Student: How does a nanobody cover exposed hydrophobic side chains on a helix while also satisfying the acidic residues and polar strand backbone beside them? That is the problem posed by this site on a KTSC domain-containing protein from Paenibacillus.

The target is: MKSNKKHTLTEDIHFFTAGLSGSLIIVWQEDPAGVYCEVGRGYVEAYTNKYVRVRNLQSGTKSLYSRDMTMFQTD

The starting binder is: EVQLVESGGGLVQPGRSLTLSCAASGFTVSNAAMGWYRQAPGKQRELVAAIFGSSIIYADSVKGRFTISRDNAKNSIYLQMNSLRPEDTALYYCAAQERGYPPVYWGQGTQVTVSS

Structure prediction before any mutation:
């Protein structure tokens, strides 16, 4: 499959397929003014009901992002 | 110990059908995201179909021809492949990931070859 579209990841199956496909994910969170800002980018490693673990592209560190407060998007 | 064992691959003519099976042990398939990926020589591994709960995803290239299903009693998933084309030739892998577990599990793969 070829995909040139950005997709917002909202369900467990999206995180599963993005992780296995090695898709680069952009991570967005709202600032205090309600504006979405990029707070990270990397690859999905794991997910729970509440969190997604992302390995940061540049630093290689692992971050947990709350699914409630975070928008995950394929690059 | 988690294992995924694929079966059902083979050599078939274009237009024919095959059913792939993936038998899981070491976890319950109803509690995991599972899917089929394929890799043709010289190409990257690509999604074919995935299932978790009632949600299903298909690659655009297989929509309408392939069907993924899950049988909880047999702790297995299946891929029904109809109207097979030479472009479907690949090594087909089963994959699984439970919530909260760090590793993704992969099977060894089963070869599907579609040729006259």
């Amino acid at each position: 499959m070829k995909s040139n579209k950005k997709h917002t990841l909202t369900e467990d199956i999206h995180f599963f397929t993005a992780g296995l496909s090695g898709s680069l994910i952009i991570v967005w969170q709202e600032d205090p003014a309600g504006v979405y800002c990029e707070v990270g980018r990397g690859y999905v490693e794991a997910y729970t009901n509440k969190y997604v673990r992302v390995r940061n592209l540049q630093s290689g560190t692992k971050s947990l992002y709350s699914r409630d407060m975070t928008m995950f998007q394929t690059d | 110990e988690v294992q995924l064992v694929e079966s059902g691959g083979g050599l078939v003519q274009p237009g024919r059908s095959l059913t792939l099976s993936c038998a899981a042990s070491g976890f319950t398939v109803s509690n995991a995201a599972m899917g089929w990926y394929r890799q043709a020589p010289g190409k990257q591994r690509e999604l074919v179909a995935a299932i978790f709960g009632s949600s299903i995803i298909y690659a655009d290239s297989v929509k309408g021809r392939f069907t993924i299903s899950r049988d909880n009693a047999k702790n297995s998933i299946y891929l029904q492949m109809n109207s097979l084309r030479p472009e479907d030739t690949a090594l087909y892998y089963c994959a699984a990931q439970e919530r909260g577990y760090p590793p993704v599990y992969w099977g060894q793969g089963t070869q599907v070859t579609v040729s006259s």

Tutor: The structures and outcomes here are all computed, not measured. Numbering runs sequentially along each chain, without an antibody scheme. The target's helix presents D12, I13, F16, T17 and L20, and its strand presents E45, A46 and Y47. The binder covers the helix with CDR and framework residues, while CDR3 also reaches the strand.

Student: In the binder's CDR1, N31 has no steady contact and A33 rests against target F16. How would you describe the impact on binding of N to S at position 31 with A to V at position 33?

Tutor: Negative, most likely, so the start remains the running best. No reliable pose emerges. Valine may crowd F16, though neither swap is isolated.

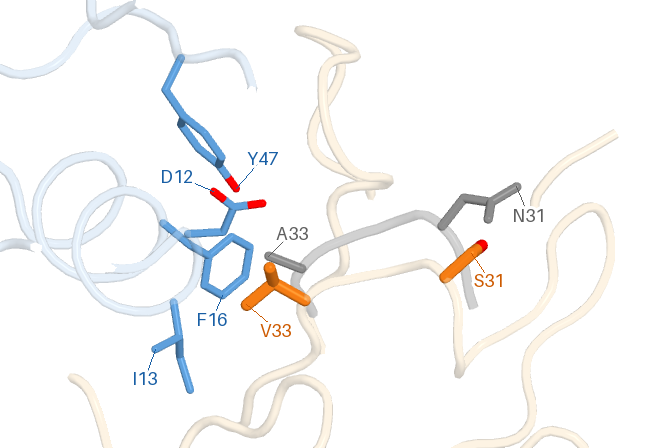
N to S at position 31 and A to V at position 33, old side chains gray and new orange, with target D12, I13, F16 and Y47 in blue. Here and below, any dashes link polar atoms that lie close in one sampled model; only those that persist from model to model count as bonds in the text.

Student: Binder G35 only grazes target F16. Does G to Q at position 35 disrupt association?

Tutor: Yes, predicted association is severely disrupted, with no dependable pose. Glycine has no side chain, and there is probably little room for one here.

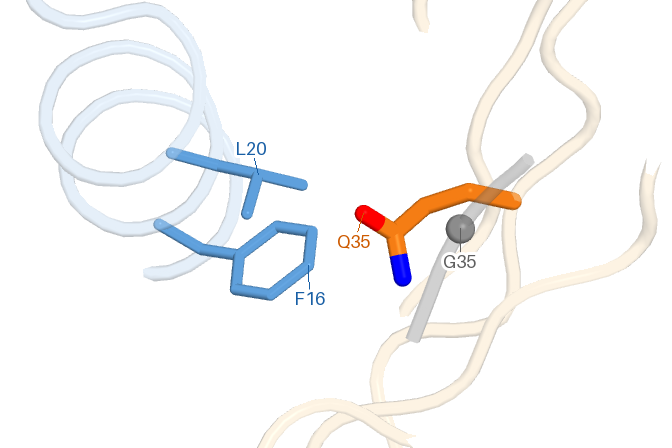
G to Q at position 35, with target F16 and L20.

Student: Binder A33 touches target F16, while Q97 in CDR3 lies against F16 and Y47 and hydrogen-bonds to Y47 and the E45 backbone. What happens with A to N at position 33 and Q to F at position 97?

Tutor: Binding probably deteriorates sharply, and the binder cannot be placed confidently. Asparagine may bury a polar group, and phenylalanine cannot replace glutamine's side-chain hydrogen bonding.

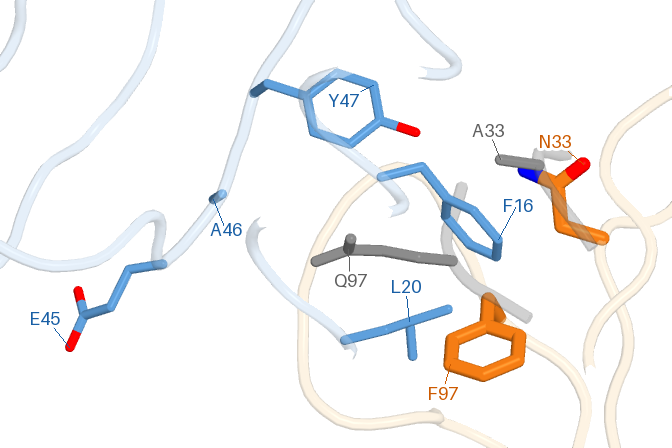
A to N at position 33 and Q to F at position 97, with target F16, E45 and Y47.

Student: In CDR3, A95 skims target F16 and L20, and V104 leans on L20. Would you expect A to Y at position 95 with V to L at position 104 to help?

Tutor: No, it should greatly hinder engagement. The pose is uncertain, but both swaps add bulk, which may hold the helix away.

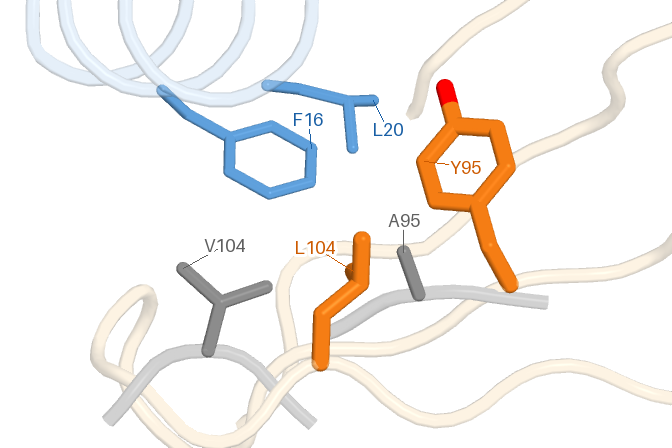
A to Y at position 95 and V to L at position 104, with target F16 and L20.

Student: Binder G100 shares a backbone hydrogen bond with target Y47. Is G to P at position 100 predicted to strengthen or weaken binding?

Tutor: Predicted to weaken it. Proline keeps the bond and adds contact with Y47, so the contacts don't explain the loss. Its ring may strain the loop.

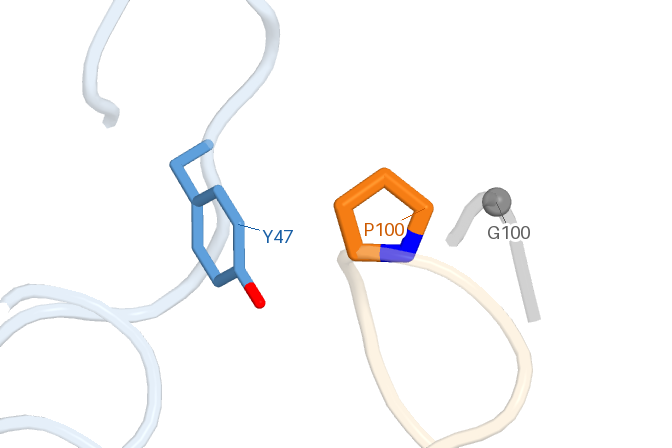
G to P at position 100 beside target Y47, with the old binder laid onto the new pose.

Student: In CDR2, A50 sits against target I13 and F16, and I51 brushes I13. Is binding better after A to L at position 50 and I to V at position 51, or not?

Tutor: It's predicted to be much worse, with no trustworthy pose. I suspect leucine overfills alanine's space, although valine could contribute.

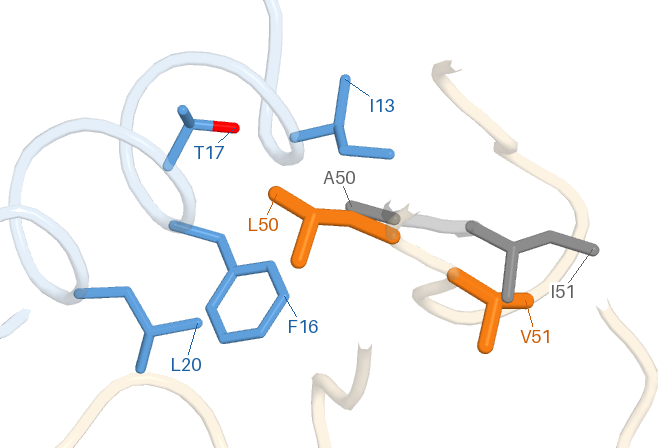
A to L at position 50 and I to V at position 51, with target I13, F16, T17 and L20.

Student: Binder G35 and A95 both lightly touch target F16, and A95 also grazes L20. What is the impact of G to F at position 35 with A to Y at position 95?

Tutor: Strongly negative, most likely. There is no convincing pose, perhaps because the new rings take space that F16 needs. The start is still the running best.

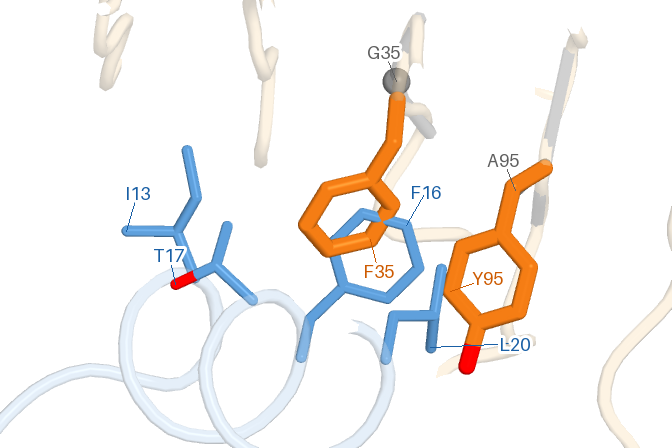
G to F at position 35 and A to Y at position 95, laid onto the earlier pose, with target F16 and L20.

Student: Binder R99 forms a salt bridge with target D12 and contacts Y47, while P102 just reaches E45. Does R to K at position 99 with P to V at position 102 disrupt association?

Tutor: No, predicted association is promoted, and this design becomes the running best. K99 keeps both partners and hydrogen-bonds to target N49, despite lying near the target's positive R67. V102 only skims target E45 and A46. Lysine may fit better, or removing proline may relax the loop.

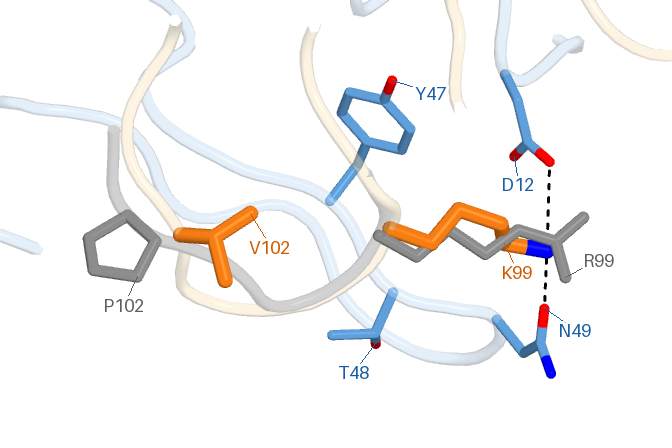
R to K at position 99 and P to V at position 102, with target D12, Y47, T48 and N49.

Student: Binder S55 hydrogen-bonds to target E11 and touches I13, and G100 bonds to the Y47 backbone. What happens with S to R at position 55 and G to I at position 100?

Tutor: Binding probably deteriorates greatly. R55 makes a salt bridge with E11, but I100 loses the backbone bond. The hydrogen bonds from Q97 to target E45 and K99 to target N49 also go, suggesting that a disturbed CDR3 outweighs the new charge pair.

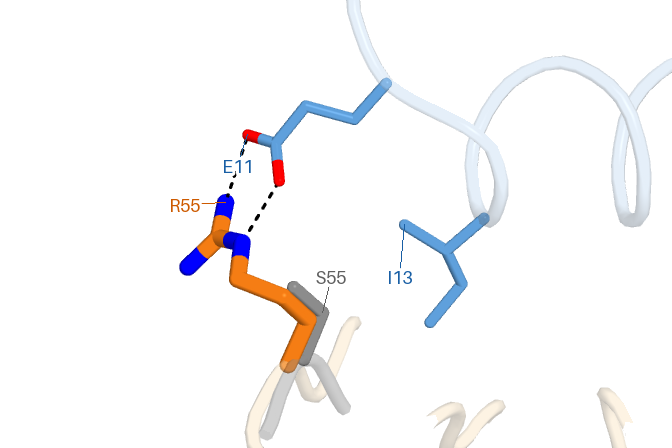
S to R at position 55, with target E11 and I13.

Student: Binder V102 has only glancing contact with target E45 and A46. Would you expect V to I at position 102 to help?

Tutor: No, predicted engagement seems unaffected, so valine stays. Isoleucine reaches target R53, but that contact apparently adds little.

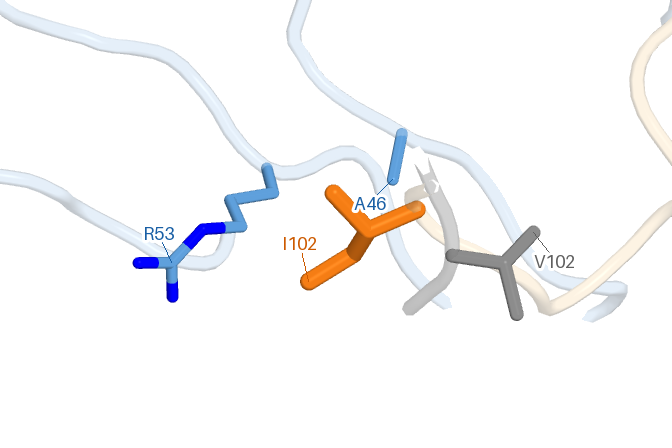
V to I at position 102, with target A46 and R53.

Student: Binder Q97 spans target F16, E45 and Y47, and G100 pairs with the Y47 backbone. Is Q to I at position 97 with G to V at position 100 predicted to strengthen or weaken binding?

Tutor: Predicted to weaken it greatly, leaving no reliable pose. Isoleucine lacks glutamine's amide, and two beta-branched residues may distort the loop where it meets the strand.

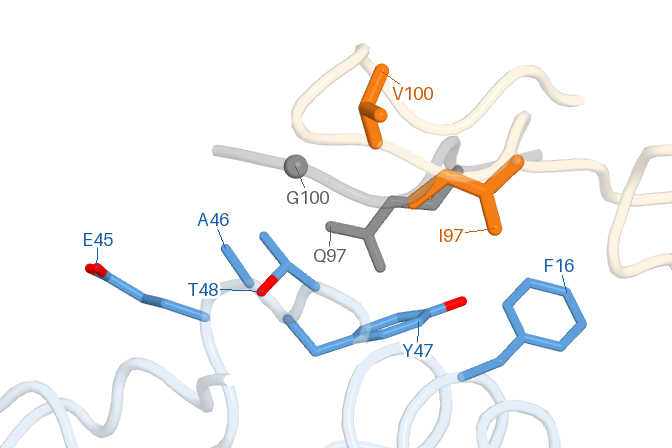
Q to I at position 97 and G to V at position 100, with target F16, E45 and Y47.

Student: Binder K99 engages target D12, Y47 and N49, while Y101 lies against target T48, R53 and L64. Is binding better after K to R at position 99 and Y to G at position 101, or not?

Tutor: No, it's predicted to be worse. Arginine keeps the D12 salt bridge and touches T48 but lacks the N49 bond, and glycine merely brushes target A46. The lost bond or a floppier loop could be responsible.

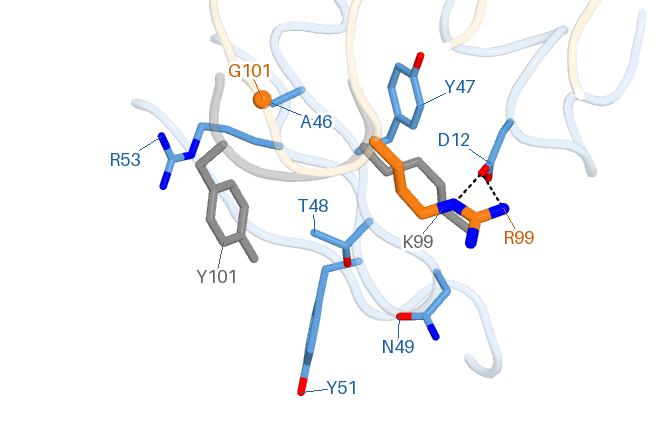
K to R at position 99 and Y to G at position 101, with target D12, T48, N49 and R53.

Student: Then binder Y101 still rests on target T48, R53 and L64. How would you describe the impact of Y to S at position 101?

Tutor: Positive, most likely, making this the running best. Serine only grazes target E45 and A46, but binder Q97 gains a hydrogen bond to target Y47. Tyrosine's contacts seem dispensable, and the loop may settle better without them.

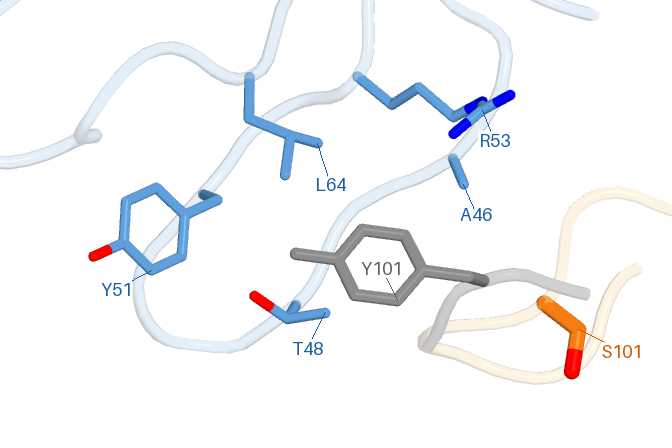
Y to S at position 101, with target A46, T48, R53 and L64.

Student: Binder F52 covers target D12 and I13, and S101 skims E45 and A46. Does F to S at position 52 with S to R at position 101 disrupt association?

Tutor: No, association is predicted to improve, and both swaps join the running best. S52 keeps the I13 contact, and R101 still only skims the strand. Hydrogen bonds from binder Y37 to target S21 and Q97 to target Y47 are lost, so contacts alone don't explain the gain. Removing a ring beside charged D12 may help, as may a positive charge near E45.

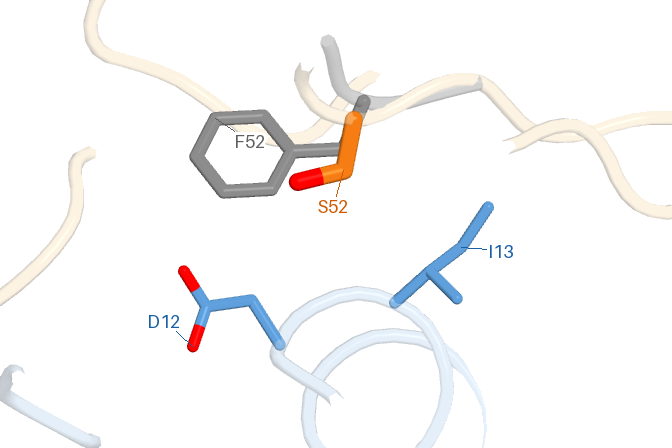
F to S at position 52, with target D12 and I13.

Student: Binder I57 leans on target I13, and A96 hardly reaches F16. What happens with I to L at position 57 and A to S at position 96?

Tutor: Binding probably stays level, and neither swap is kept. The contacts are unchanged, and leucine presumably offers I13 a similar hydrophobic surface.

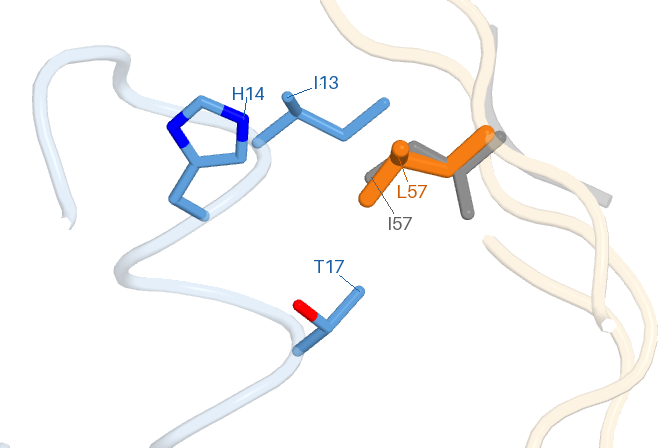
I to L at position 57, with target I13, H14 and T17.

Student: Binder S52 touches target I13, while V102 brushes E45, A46 and R53. Would you expect S to A at position 52 with V to P at position 102 to help?

Tutor: No, it should hinder engagement severely. Alanine still meets I13 and proline rests on A46, so the contacts reveal little. Proline may restrict CDR3, which fits the earlier gain when it was replaced, but neither design isolates it.

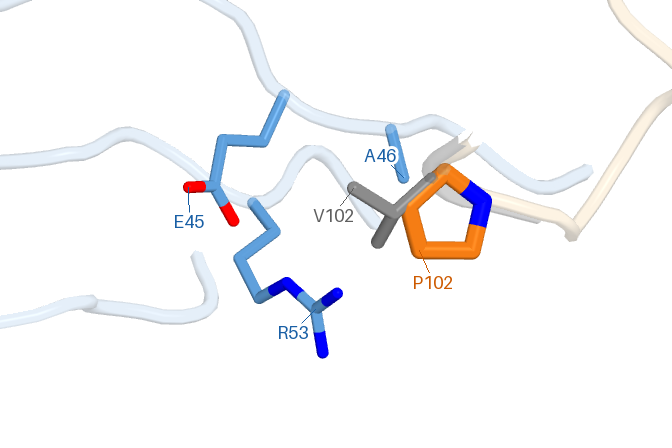
V to P at position 102, with target E45, A46 and R53.

Student: Binder I51 grazes target I13, and G100 bonds to the Y47 backbone. Is I to L at position 51 with G to D at position 100 predicted to strengthen or weaken binding?

Tutor: Predicted to weaken it. L51 still grazes I13, while D100 keeps the bond and adds contact with target T48. The loop may prefer glycine's backbone freedom, though leucine could share the blame.

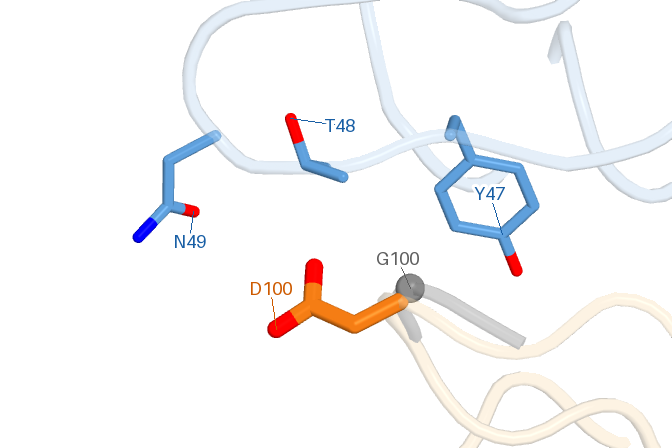
G to D at position 100, with target Y47, T48 and N49.

Student: Binder A33 sits against target F16. Is binding better after A to I at position 33, or not?

Tutor: It's predicted to be far worse. Isoleucine touches target D12 and I13 as well as F16, and binder Q97 gains a bond to target Y47. However, Q97 loses its bond to the target's E45 backbone, and K99 its salt bridge with D12. The extra bulk probably displaces these polar partners.

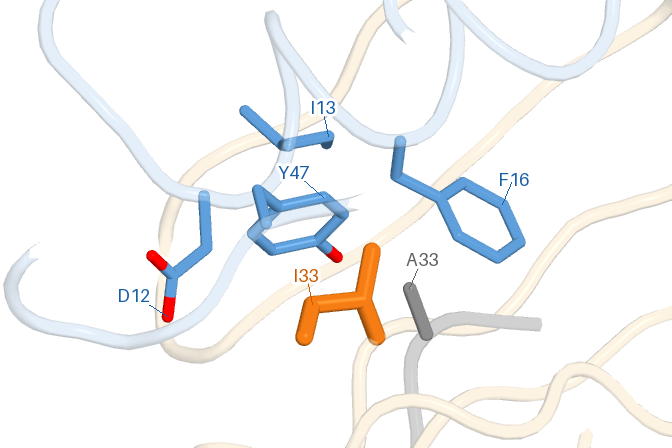
A to I at position 33, with target D12, I13, F16 and Y47.

Student: Binder Q97 lies against target F16 and Y47 and bonds to the E45 backbone. How would you describe the impact of Q to Y at position 97?

Tutor: Negative, most likely. Tyrosine contacts target F16, A46 and Y47, and bonds to the backbone of Y47 instead of E45. Glutamine's slimmer amide probably suits this junction of helix and strand better.

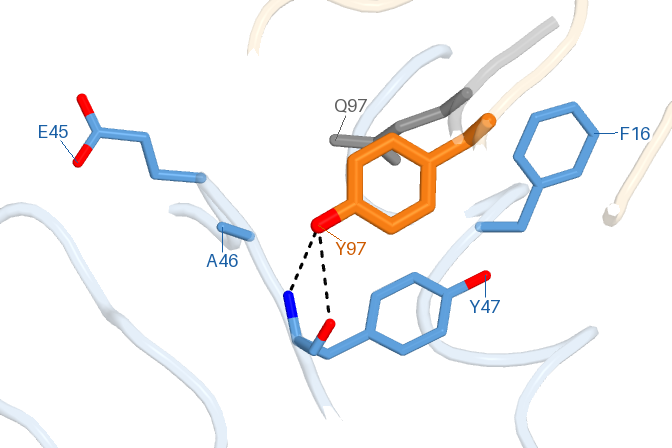
Q to Y at position 97, with target F16, E45, A46 and Y47.

Student: Which design is best overall?

Tutor: The one carrying F to S at position 52, R to K at position 99, Y to R at position 101 and P to V at position 102. It is predicted to bind far better than the start, with a confidently modelled interface.

Its sequence is: EVQLVESGGGLVQPGRSLTLSCAASGFTVSNAAMGWYRQAPGKQRELVAAISGSSIIYADSVKGRFTISRDNAKNSIYLQMNSLRPEDTALYYCAAQEKGRVPVYWGQGTQVTVSS

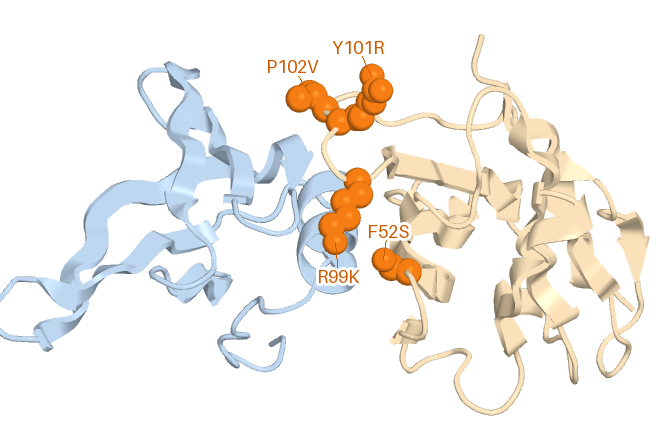
The final complex, target pale blue and binder pale orange, with side chains that differ from the start as orange spheres.

Student: So what does this target want from a binder?

Tutor: The predictions favor small binder residues facing target F16: A33 and G35, and probably A50 and A95, which changed only in paired swaps. Around them, binder Y37, V104 and W106 cover target L20, L47 meets target T17, and an aliphatic residue at 57 meets target I13. The binder's serines at 52 and 55 also touch I13, with S55 bonding to target E11.

In CDR3, they favor Q97 and G100 for hydrogen bonds to the target's strand backbone, and K99 to link target D12 and N49. Serine or arginine appears to suit position 101, and valine or isoleucine position 102. They disfavor added bulk around target F16, replacing Q97 or G100, and probably proline at 102. Extra contacts here do not reliably improve predicted binding, especially when they cost CDR3 its polar ones.